# Editing a minibinder against flagellar assembly factor FliW

The target was the flagellar assembly factor FliW from Actinomycetota.

Target sequence: MSVPDEPRVLRFRDGIPGFPTALRFVLSDLTDDGTFQLLTNVEDPSLALVVASPWLFFPDYTPELPVGDQVVLGIDRPEEAVLFCTVIADDETEALHLNLRAPFVLNARTLAARQVVLEDTGLPLRATVTAGG

Starting binder, a 74-residue minibinder: NEGESRGISFETLVQMFSKLIEEFEELYETASEEEKEEYREYLEIFKRKREKSRRGEATNKDVVYLFKMLSLLQ

The predicted pose of the binder on its target:
């Protein structure tokens, strides 16, 4: 997916965990199909996270966004929401992990975004993704 | 229940190692002589792991290495 002439700036009203003053990010592709993307702070490019769409690895993922988060993000219809999860590489487990319980949620129309902690405690914080598939 | 999962395709790994190689080649061009030696060593590793991925032989260790190195670029 090609990027528009001007990068779209995602607005995290309350920042992200650990960085409450980091409010503006851009999303860029690391692969041609956008499987892995980089979420980079506008003001501090060294603050960058690798993110991915969870459904590419977990097709049965069924998150339910709390109503309060939907209101804050201005999400009225499900198709307005775009979800992506942090990707963490862990030397001890020799694996990548996705945080399926606390996805980033983006209103694709307004570019409002936040990290949302889902109420379903059965969702893993560190779901494993491996090579090959 | 998230027991069912899919892995990262080897083609995706090839693309990501290629991105990493491109970024380090740019760093190499403006680097000091000491840095150039270090970057050359990294580039050799990235190219070997990319070829391993092309052969469908990349391991979970290779994937972790890739993501750790991408993180360092930022």
């Amino acid at each position: 997916m090609s990027v528009p002439d001007e990068p779209r700036v995602l607005r995290f009203r309350d920042g992200i965990p650990g960085f409450p003053t980091a409010l503006r990010f851009v999303l860029s592709d690391l692969t041609d199909d956008g499987t892995f993307q980089l979420l980079t702070n506008v003001e501090d490019p060294s603050l960058a996270l690798v993110v991915a769409s969870p459904w590419l690895f977990f097709p049965d993922y069924t998150p339910e966004l709390p109503v309060g988060d939907q209101v804050v993000l201005g999400i009225d219809r499900p198709e307005e929401a775009v979800l992506f999860c942090t990707v963490i590489a862990d030397d001890e487990t020799e694996a990548l992990h996705l945080n399926l319980r606390a996805p980033f949620v983006l209103n694709a129309r307004t570019l409002a975004a936040r990290q949302v902690v889902l109420e379903d405690t059965g969702l893993p914080l560190r779901a494993t993704v491996t090579a090959g598939g | 229940n998230e027991g069912e999962s899919r892995g990262i395709s080897f083609e995706t790994l090839v693309q990501m190692f290629s991105k990493l190689i491109e970024e380090f080649e740019e760093l190499y061009e403006t680097a000091s002589e000491e840095e150039k030696e270090e970057y050359r060593e990294y580039l050799e590793i990235f190219k070997r792991k990319r070829e391993k991925s092309r052969r469908g032989e990349a391991t979970n260790k290779d994937v972790v290495y890739l993501f750790k190195m991408l993180s360092l670029l930022q």

All structures and binding outcomes here come from computed models of the interface, not from measurements.

## Round 1: T59I

With T59I, the binder was expected to bind about as tightly as before. This loop position only grazed the target's A131, whether it held threonine or isoleucine. The more hydrophobic side chain apparently found nothing extra to bury itself against, and the starting design remained the best so far.

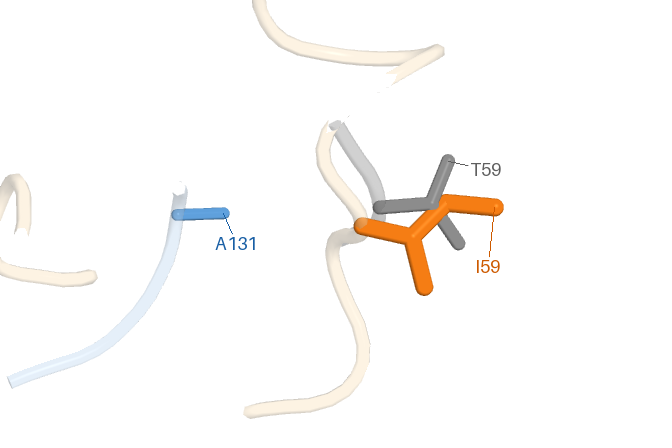
T59I near the target's A131, with the old side chain in gray, the new one in orange and the target in blue. These views use one predicted model apiece and draw its polar contacts as dashes; the text goes by what most predictions agree on, which may be fewer bonds.

## Round 2: K61E

If the binder carried K61E, its complex was predicted to form about as readily. In helix 3, K61 had leaned on the target's E94 and made a salt bridge with it. Glutamate kept no lasting contact, and the binder's K68 also left the target's A89. Since reversing the charge cost so little, that salt bridge probably contributed little. The edit was not kept.

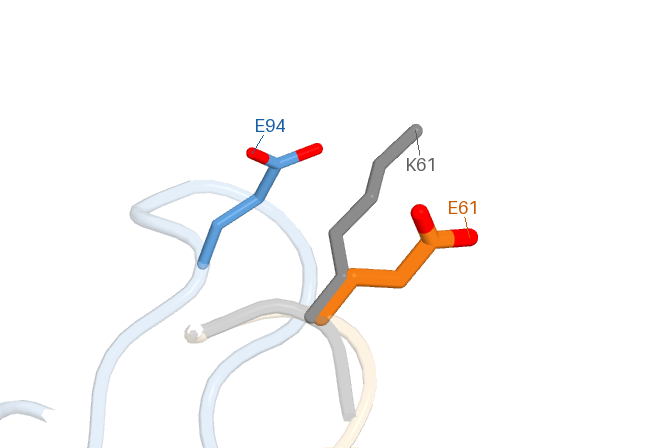
K61E beside the target's E94.

## Round 3: G7P

Modeling suggested that, upon G7P, the binder gained affinity for the target. G7, in the binder's N-terminal loop, had only brushed the target's F57, T130, G132 and G133. Proline settled against G132, and the binder's S5 gained a hydrogen bond to the backbone of the target's T128.

Proline restricts a backbone that glycine leaves flexible, so it may have held the loop in a shape suited to the target's C-terminal stretch. This became the best design so far.

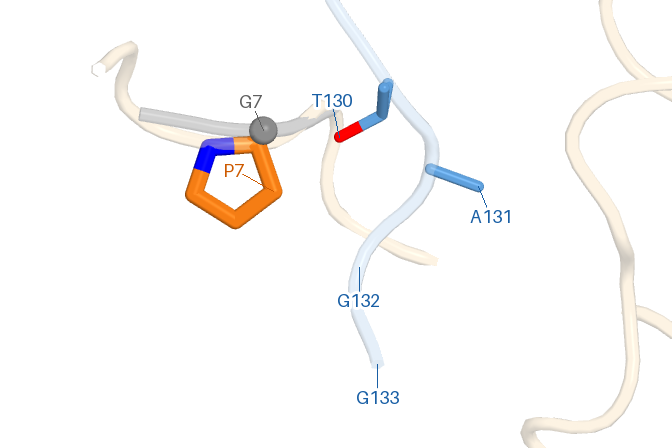
G7P alongside target residues T130, A131, G132 and G133.

## Round 4: F10Y/V63A

With F10Y/V63A, the binder was expected to bind more tightly. In helix 1, tyrosine lay against the target's G132 and G133, as phenylalanine had. In helix 3, V63 had pressed against the target's L96 and A131, which alanine hardly reached.

Elsewhere, the binder's V64 now met the target's L96, M16 reached L30, and Q15 added a hydrogen bond to D32, while I8 and T12 lost contact with the target's T130 and T35, respectively. A smaller residue at 63 may have let the helices settle differently, but neither edit was tested alone. Both were carried forward.

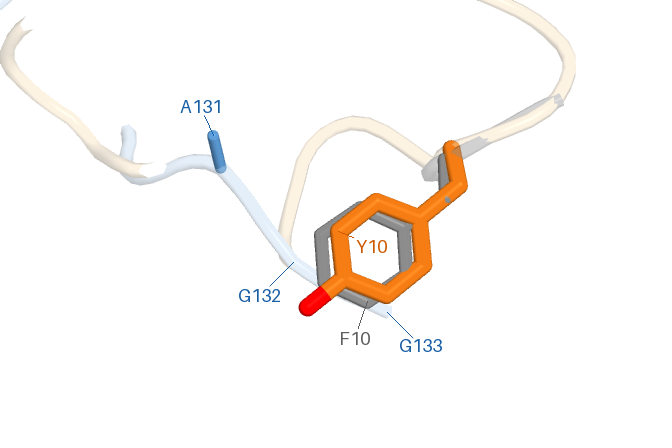
F10Y with the target's A131, G132 and G133.

## Round 5: A63I

If the binder carried A63I, its complex was predicted to form much less readily. Isoleucine restored close contact with the target's L96 and A131, but the binder's V64 lost L96 and its Q15 lost a hydrogen bond to the target's D32.

Both had been gained in round 4, which suggests that bulk at 63 improved the local contact at the expense of the wider fit. Alanine stayed.

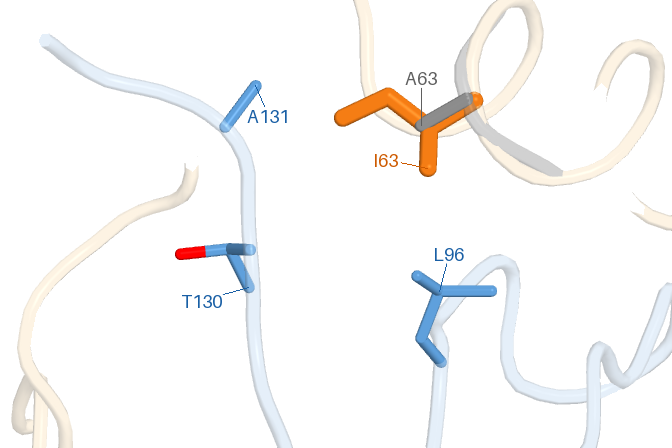
A63I facing the target's L96, T130 and A131.

## Round 6: Q15R

Modeling suggested that, upon Q15R, the binder lost affinity. From helix 1, Q15 had nestled against T31 and D32 in a target loop, hydrogen-bonding to both the backbone and the side chain of D32. Arginine replaced all of this with a salt bridge to D32. The binder's M16 also lost the target's L30, and V64 lost D91 and L96, although A63 moved closer to L96.

The shorter, neutral amide seemed to fit this loop better than a long, complementary charge did. Glutamine was retained.

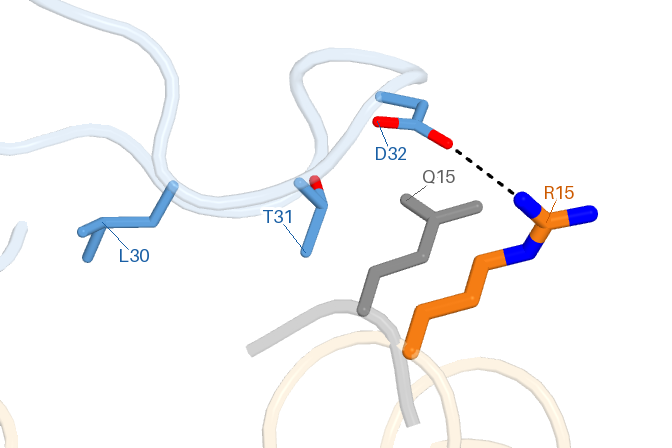
Q15R next to the target's L30, T31 and D32.

## Round 7: E2T/R6K

With E2T/R6K, the binder was expected to bind about as tightly. Both positions lay in the N-terminal loop. E2 had no persistent partner in the best design so far, whereas threonine touched the target's F58 and L100. Lysine gave up R6's contact with the target's P59 but preserved the backbone hydrogen bond to F57, which needs no particular side chain.

The changes may have offset each other, or both may have been minor. Neither was kept.

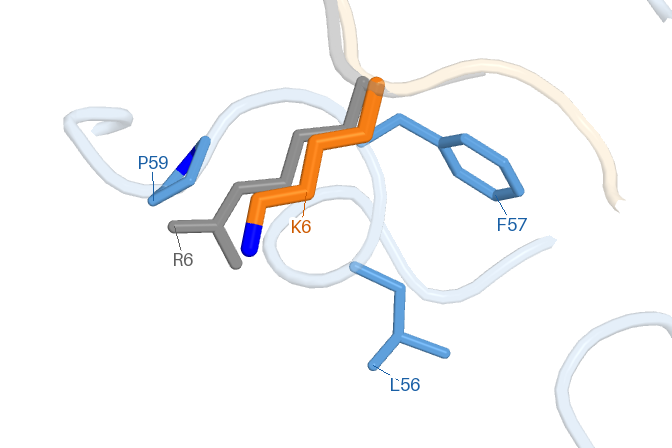
R6K near the target's L56, F57 and P59.

## Round 8: F67M

If the binder carried F67M, its complex was predicted to form more readily. F67, in helix 3, had sat on a hydrophobic patch formed by the target's strand residues F36, V50, V87 and L96. Methionine touched the same residues, so the contacts alone did not explain the gain. Its slim, flexible chain may have followed the surface better than a rigid ring. M67 joined the best design so far.

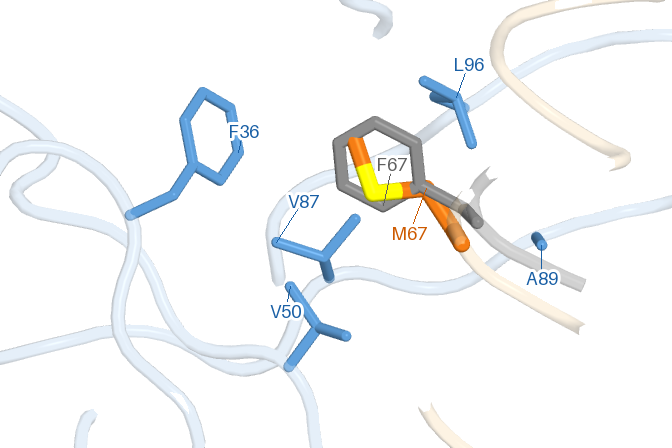
F67M among the target's F36, V50, V87, A89 and L96.

## Round 9: S71T

Modeling suggested that, upon S71T, the binder roughly retained its affinity. Late in helix 3, serine had skimmed the target's S46, A48, L49 and V50. Threonine, with its added methyl group, made firmer contact with A48 and L49, but this apparently counted for little. The edit was dropped.

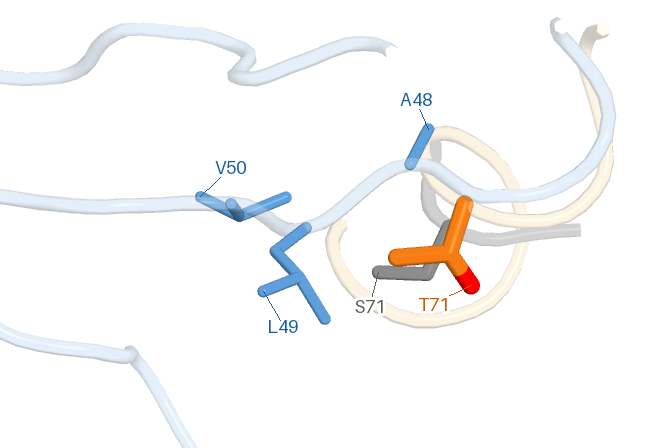
S71T by the target's A48, L49 and V50.

## Round 10: S5G

With S5G, the binder was expected to bind more tightly. In the N-terminal loop, S5 had rested against the target's F57, F58 and V129 and hydrogen-bonded to the backbone of T128. Glycine shed those packing contacts and paired with T128 backbone to backbone.

Glycine can adopt angles that other residues avoid, which may have helped the main chain line up with this target strand. The edit was carried forward.

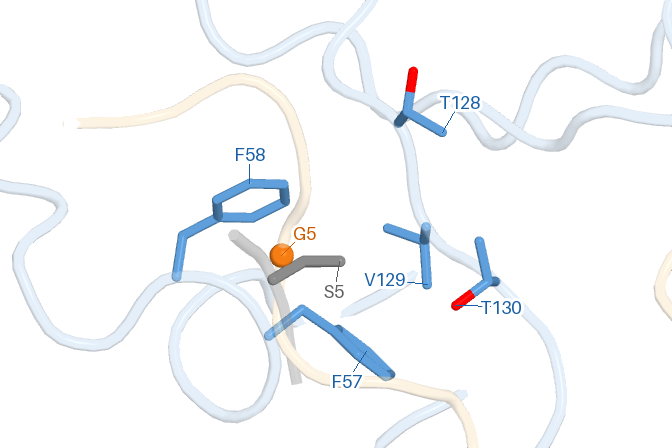
S5G with the target's F57, F58, T128, V129 and T130.

## Round 11: S71A

If the binder carried S71A, its complex was predicted to form about as readily. Like serine, alanine made only glancing contact with the target's S46, A48 and V50, and it also grazed L38. The binder's Q15 and L70 lost contact with the target's T31 and V50, respectively, at no clear cost.

Together with round 9, this suggested that position 71 tolerated small residues with or without a hydroxyl. Serine stayed.

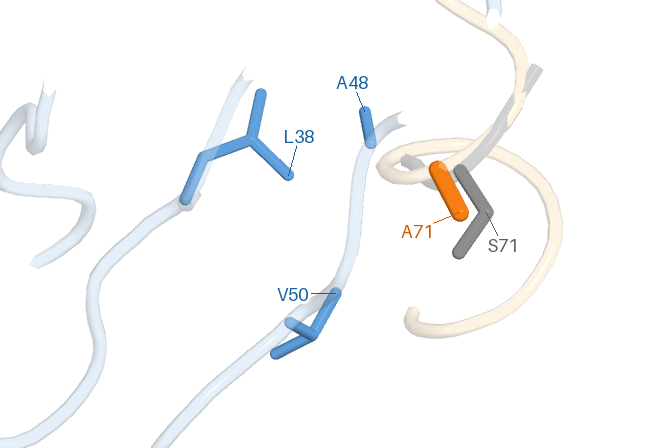
S71A near the target's L38, A48 and V50.

## Round 12: T12F

Modeling suggested that, upon T12F, the binder lost a great deal of affinity. T12, in helix 1, had touched the target's F36, and phenylalanine extended that contact to T31 and T35. The binder's A63 and V64 also gained contact with the target's L96 and A89, respectively.

However, the binder's G5 lost its backbone bond to the target's T128, and Q15 lost both its contact with T31 and its bond to the D32 backbone. With the surrounding binder sequence as it stood, fitting the ring seemed to pull these anchors out of place. The best design so far was unchanged.

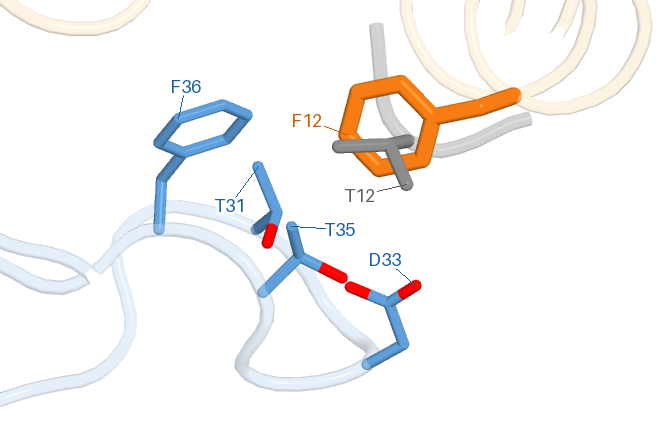
T12F against the target's T31, D33, T35 and F36.

## Round 13: I8E/A63L

With I8E/A63L, the binder was expected to bind far less tightly. The prediction gave no reliable placement on the target, so the new contacts could not be read. Before the edits, I8 in the N-terminal loop had lain against the target's F36, F57 and V129, with backbone hydrogen bonds to T130 and G132. A63 in helix 3 had only skirted L96 and A131.

Glutamate would put a charge among hydrophobic side chains, and leucine would add bulk where isoleucine had already fared badly. Either or both could have been responsible, and neither was kept.

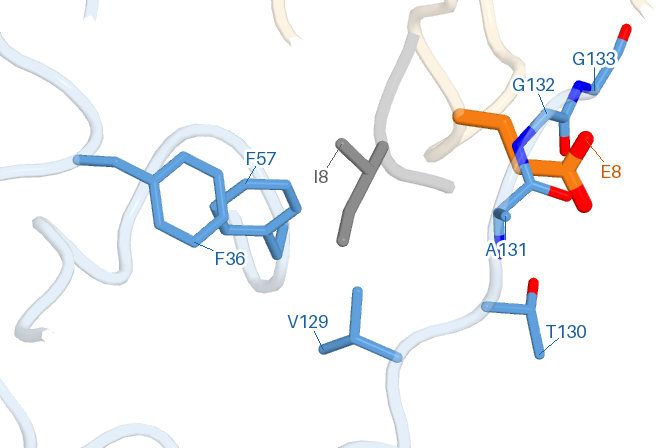
I8E, with the variant laid onto the earlier design's pose, among the target's F36, F57 and V129 to G133.

## Round 14: F46S

If the binder carried F46S, its complex was predicted to form about as readily. Neither residue made sustained contact with the target from this position in helix 2, which likely explains why so different a side chain changed so little. Phenylalanine stayed.

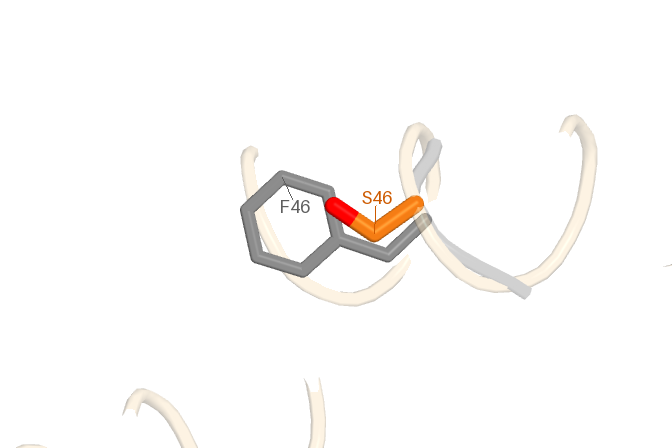
F46S, with no target residue close enough to be drawn.

## Round 15: T59W

Modeling suggested that, upon T59W, the binder's affinity fell sharply. Tryptophan, like threonine, made only faint contact with the target's A131, and the binder's L70 lost the target's V50. These changes did little to explain so large a drop. Since isoleucine had been tolerated here, the much larger ring may have disturbed the binder's loop leading into helix 3. The edit was discarded.

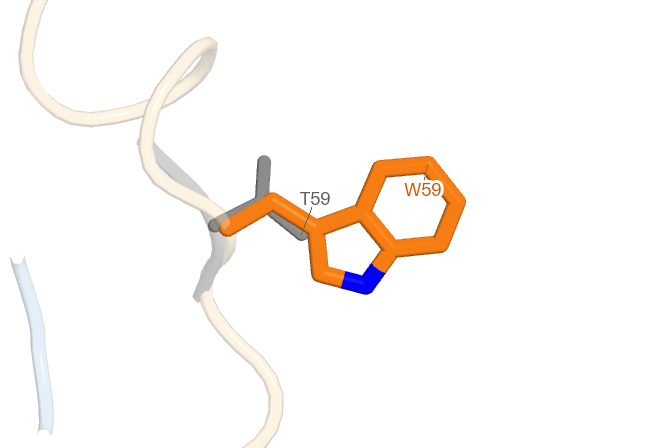
T59W, with no target residue near enough to appear.

## Round 16: S9P/T12F

With S9P/T12F, the binder was expected to bind more tightly. S9, just before helix 1, had no steady partner, whereas proline met the target's L56. Where T12 had touched F36, phenylalanine now spread across the target's T31, D33, T35, F36 and L56. The binder's G5 and Q15 kept the hydrogen bonds that had broken in round 12.

That earlier variant differed only in lacking S9P, so proline turned a large predicted loss into a gain. It may have shaped the entry to helix 1 so that the ring could fit without displacing those anchors. S9P was never tested alone, leaving F12's own contribution uncertain. Both edits were kept.

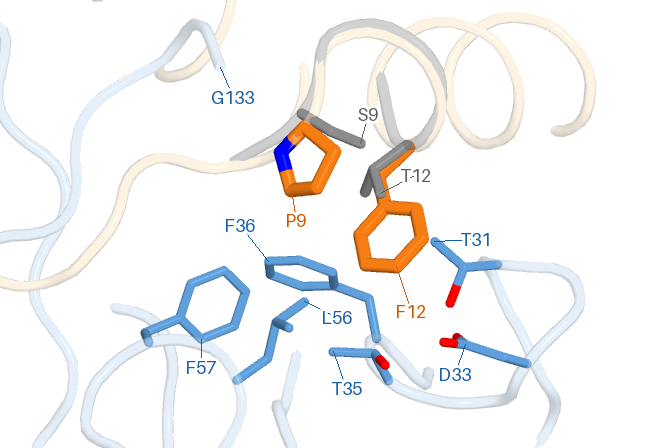
S9P/T12F with the target's T31, D33, T35, F36, L56, F57 and G133.

## The final design

The best design overall carried S5G/G7P/S9P/F10Y/T12F/V63A/F67M. It was predicted to bind far more tightly than the starting design, with a confidently modeled interface.

Final sequence: NEGEGRPIPYEFLVQMFSKLIEEFEELYETASEEEKEEYREYLEIFKRKREKSRRGEATNKDAVYLMKMLSLLQ

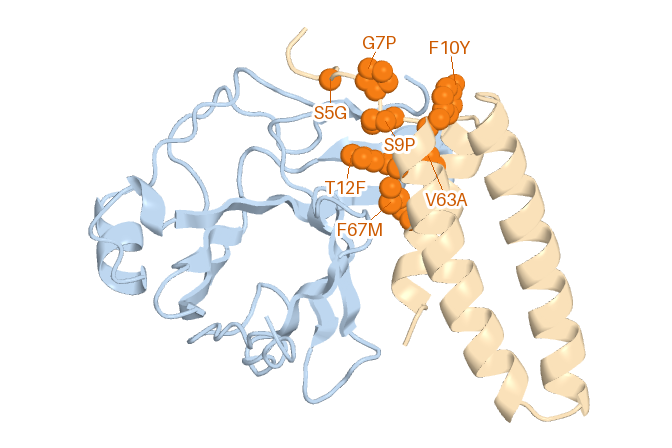
The final complex, with the target in pale blue, the binder in pale orange and the side chains that differ from the start as orange spheres.

## What FliW wants from a binder

The predictions favored an N-terminal loop that pairs its backbone with the target's F57, T128, T130 and G132. That meant glycine at binder position 5 and proline at 7, with hydrophobic I8 against the target's F36, F57 and V129.

In helix 1, they favored glutamine at 15 for hydrogen bonding to the target's D32, with M16 against L30, T31 and F36. Phenylalanine at 12 was favored only alongside proline at 9. Tyrosine at 10 lay over the target's G132 and G133, though its benefit was never separated from that of V63A.

In helix 3, they favored flexible, hydrophobic methionine at 67 against the target's F36, V87 and L96, and a small residue at 63, with V64 reaching L96. The edits tried at binder positions 2, 6, 46, 61 and 71 made little predicted difference.

The predictions argued against bulk at 63, tryptophan at 59, arginine at 15, F12 without P9, and probably a charge at 8. Extra contact at one position was a poor trade when it came at the cost of hydrogen bonds elsewhere.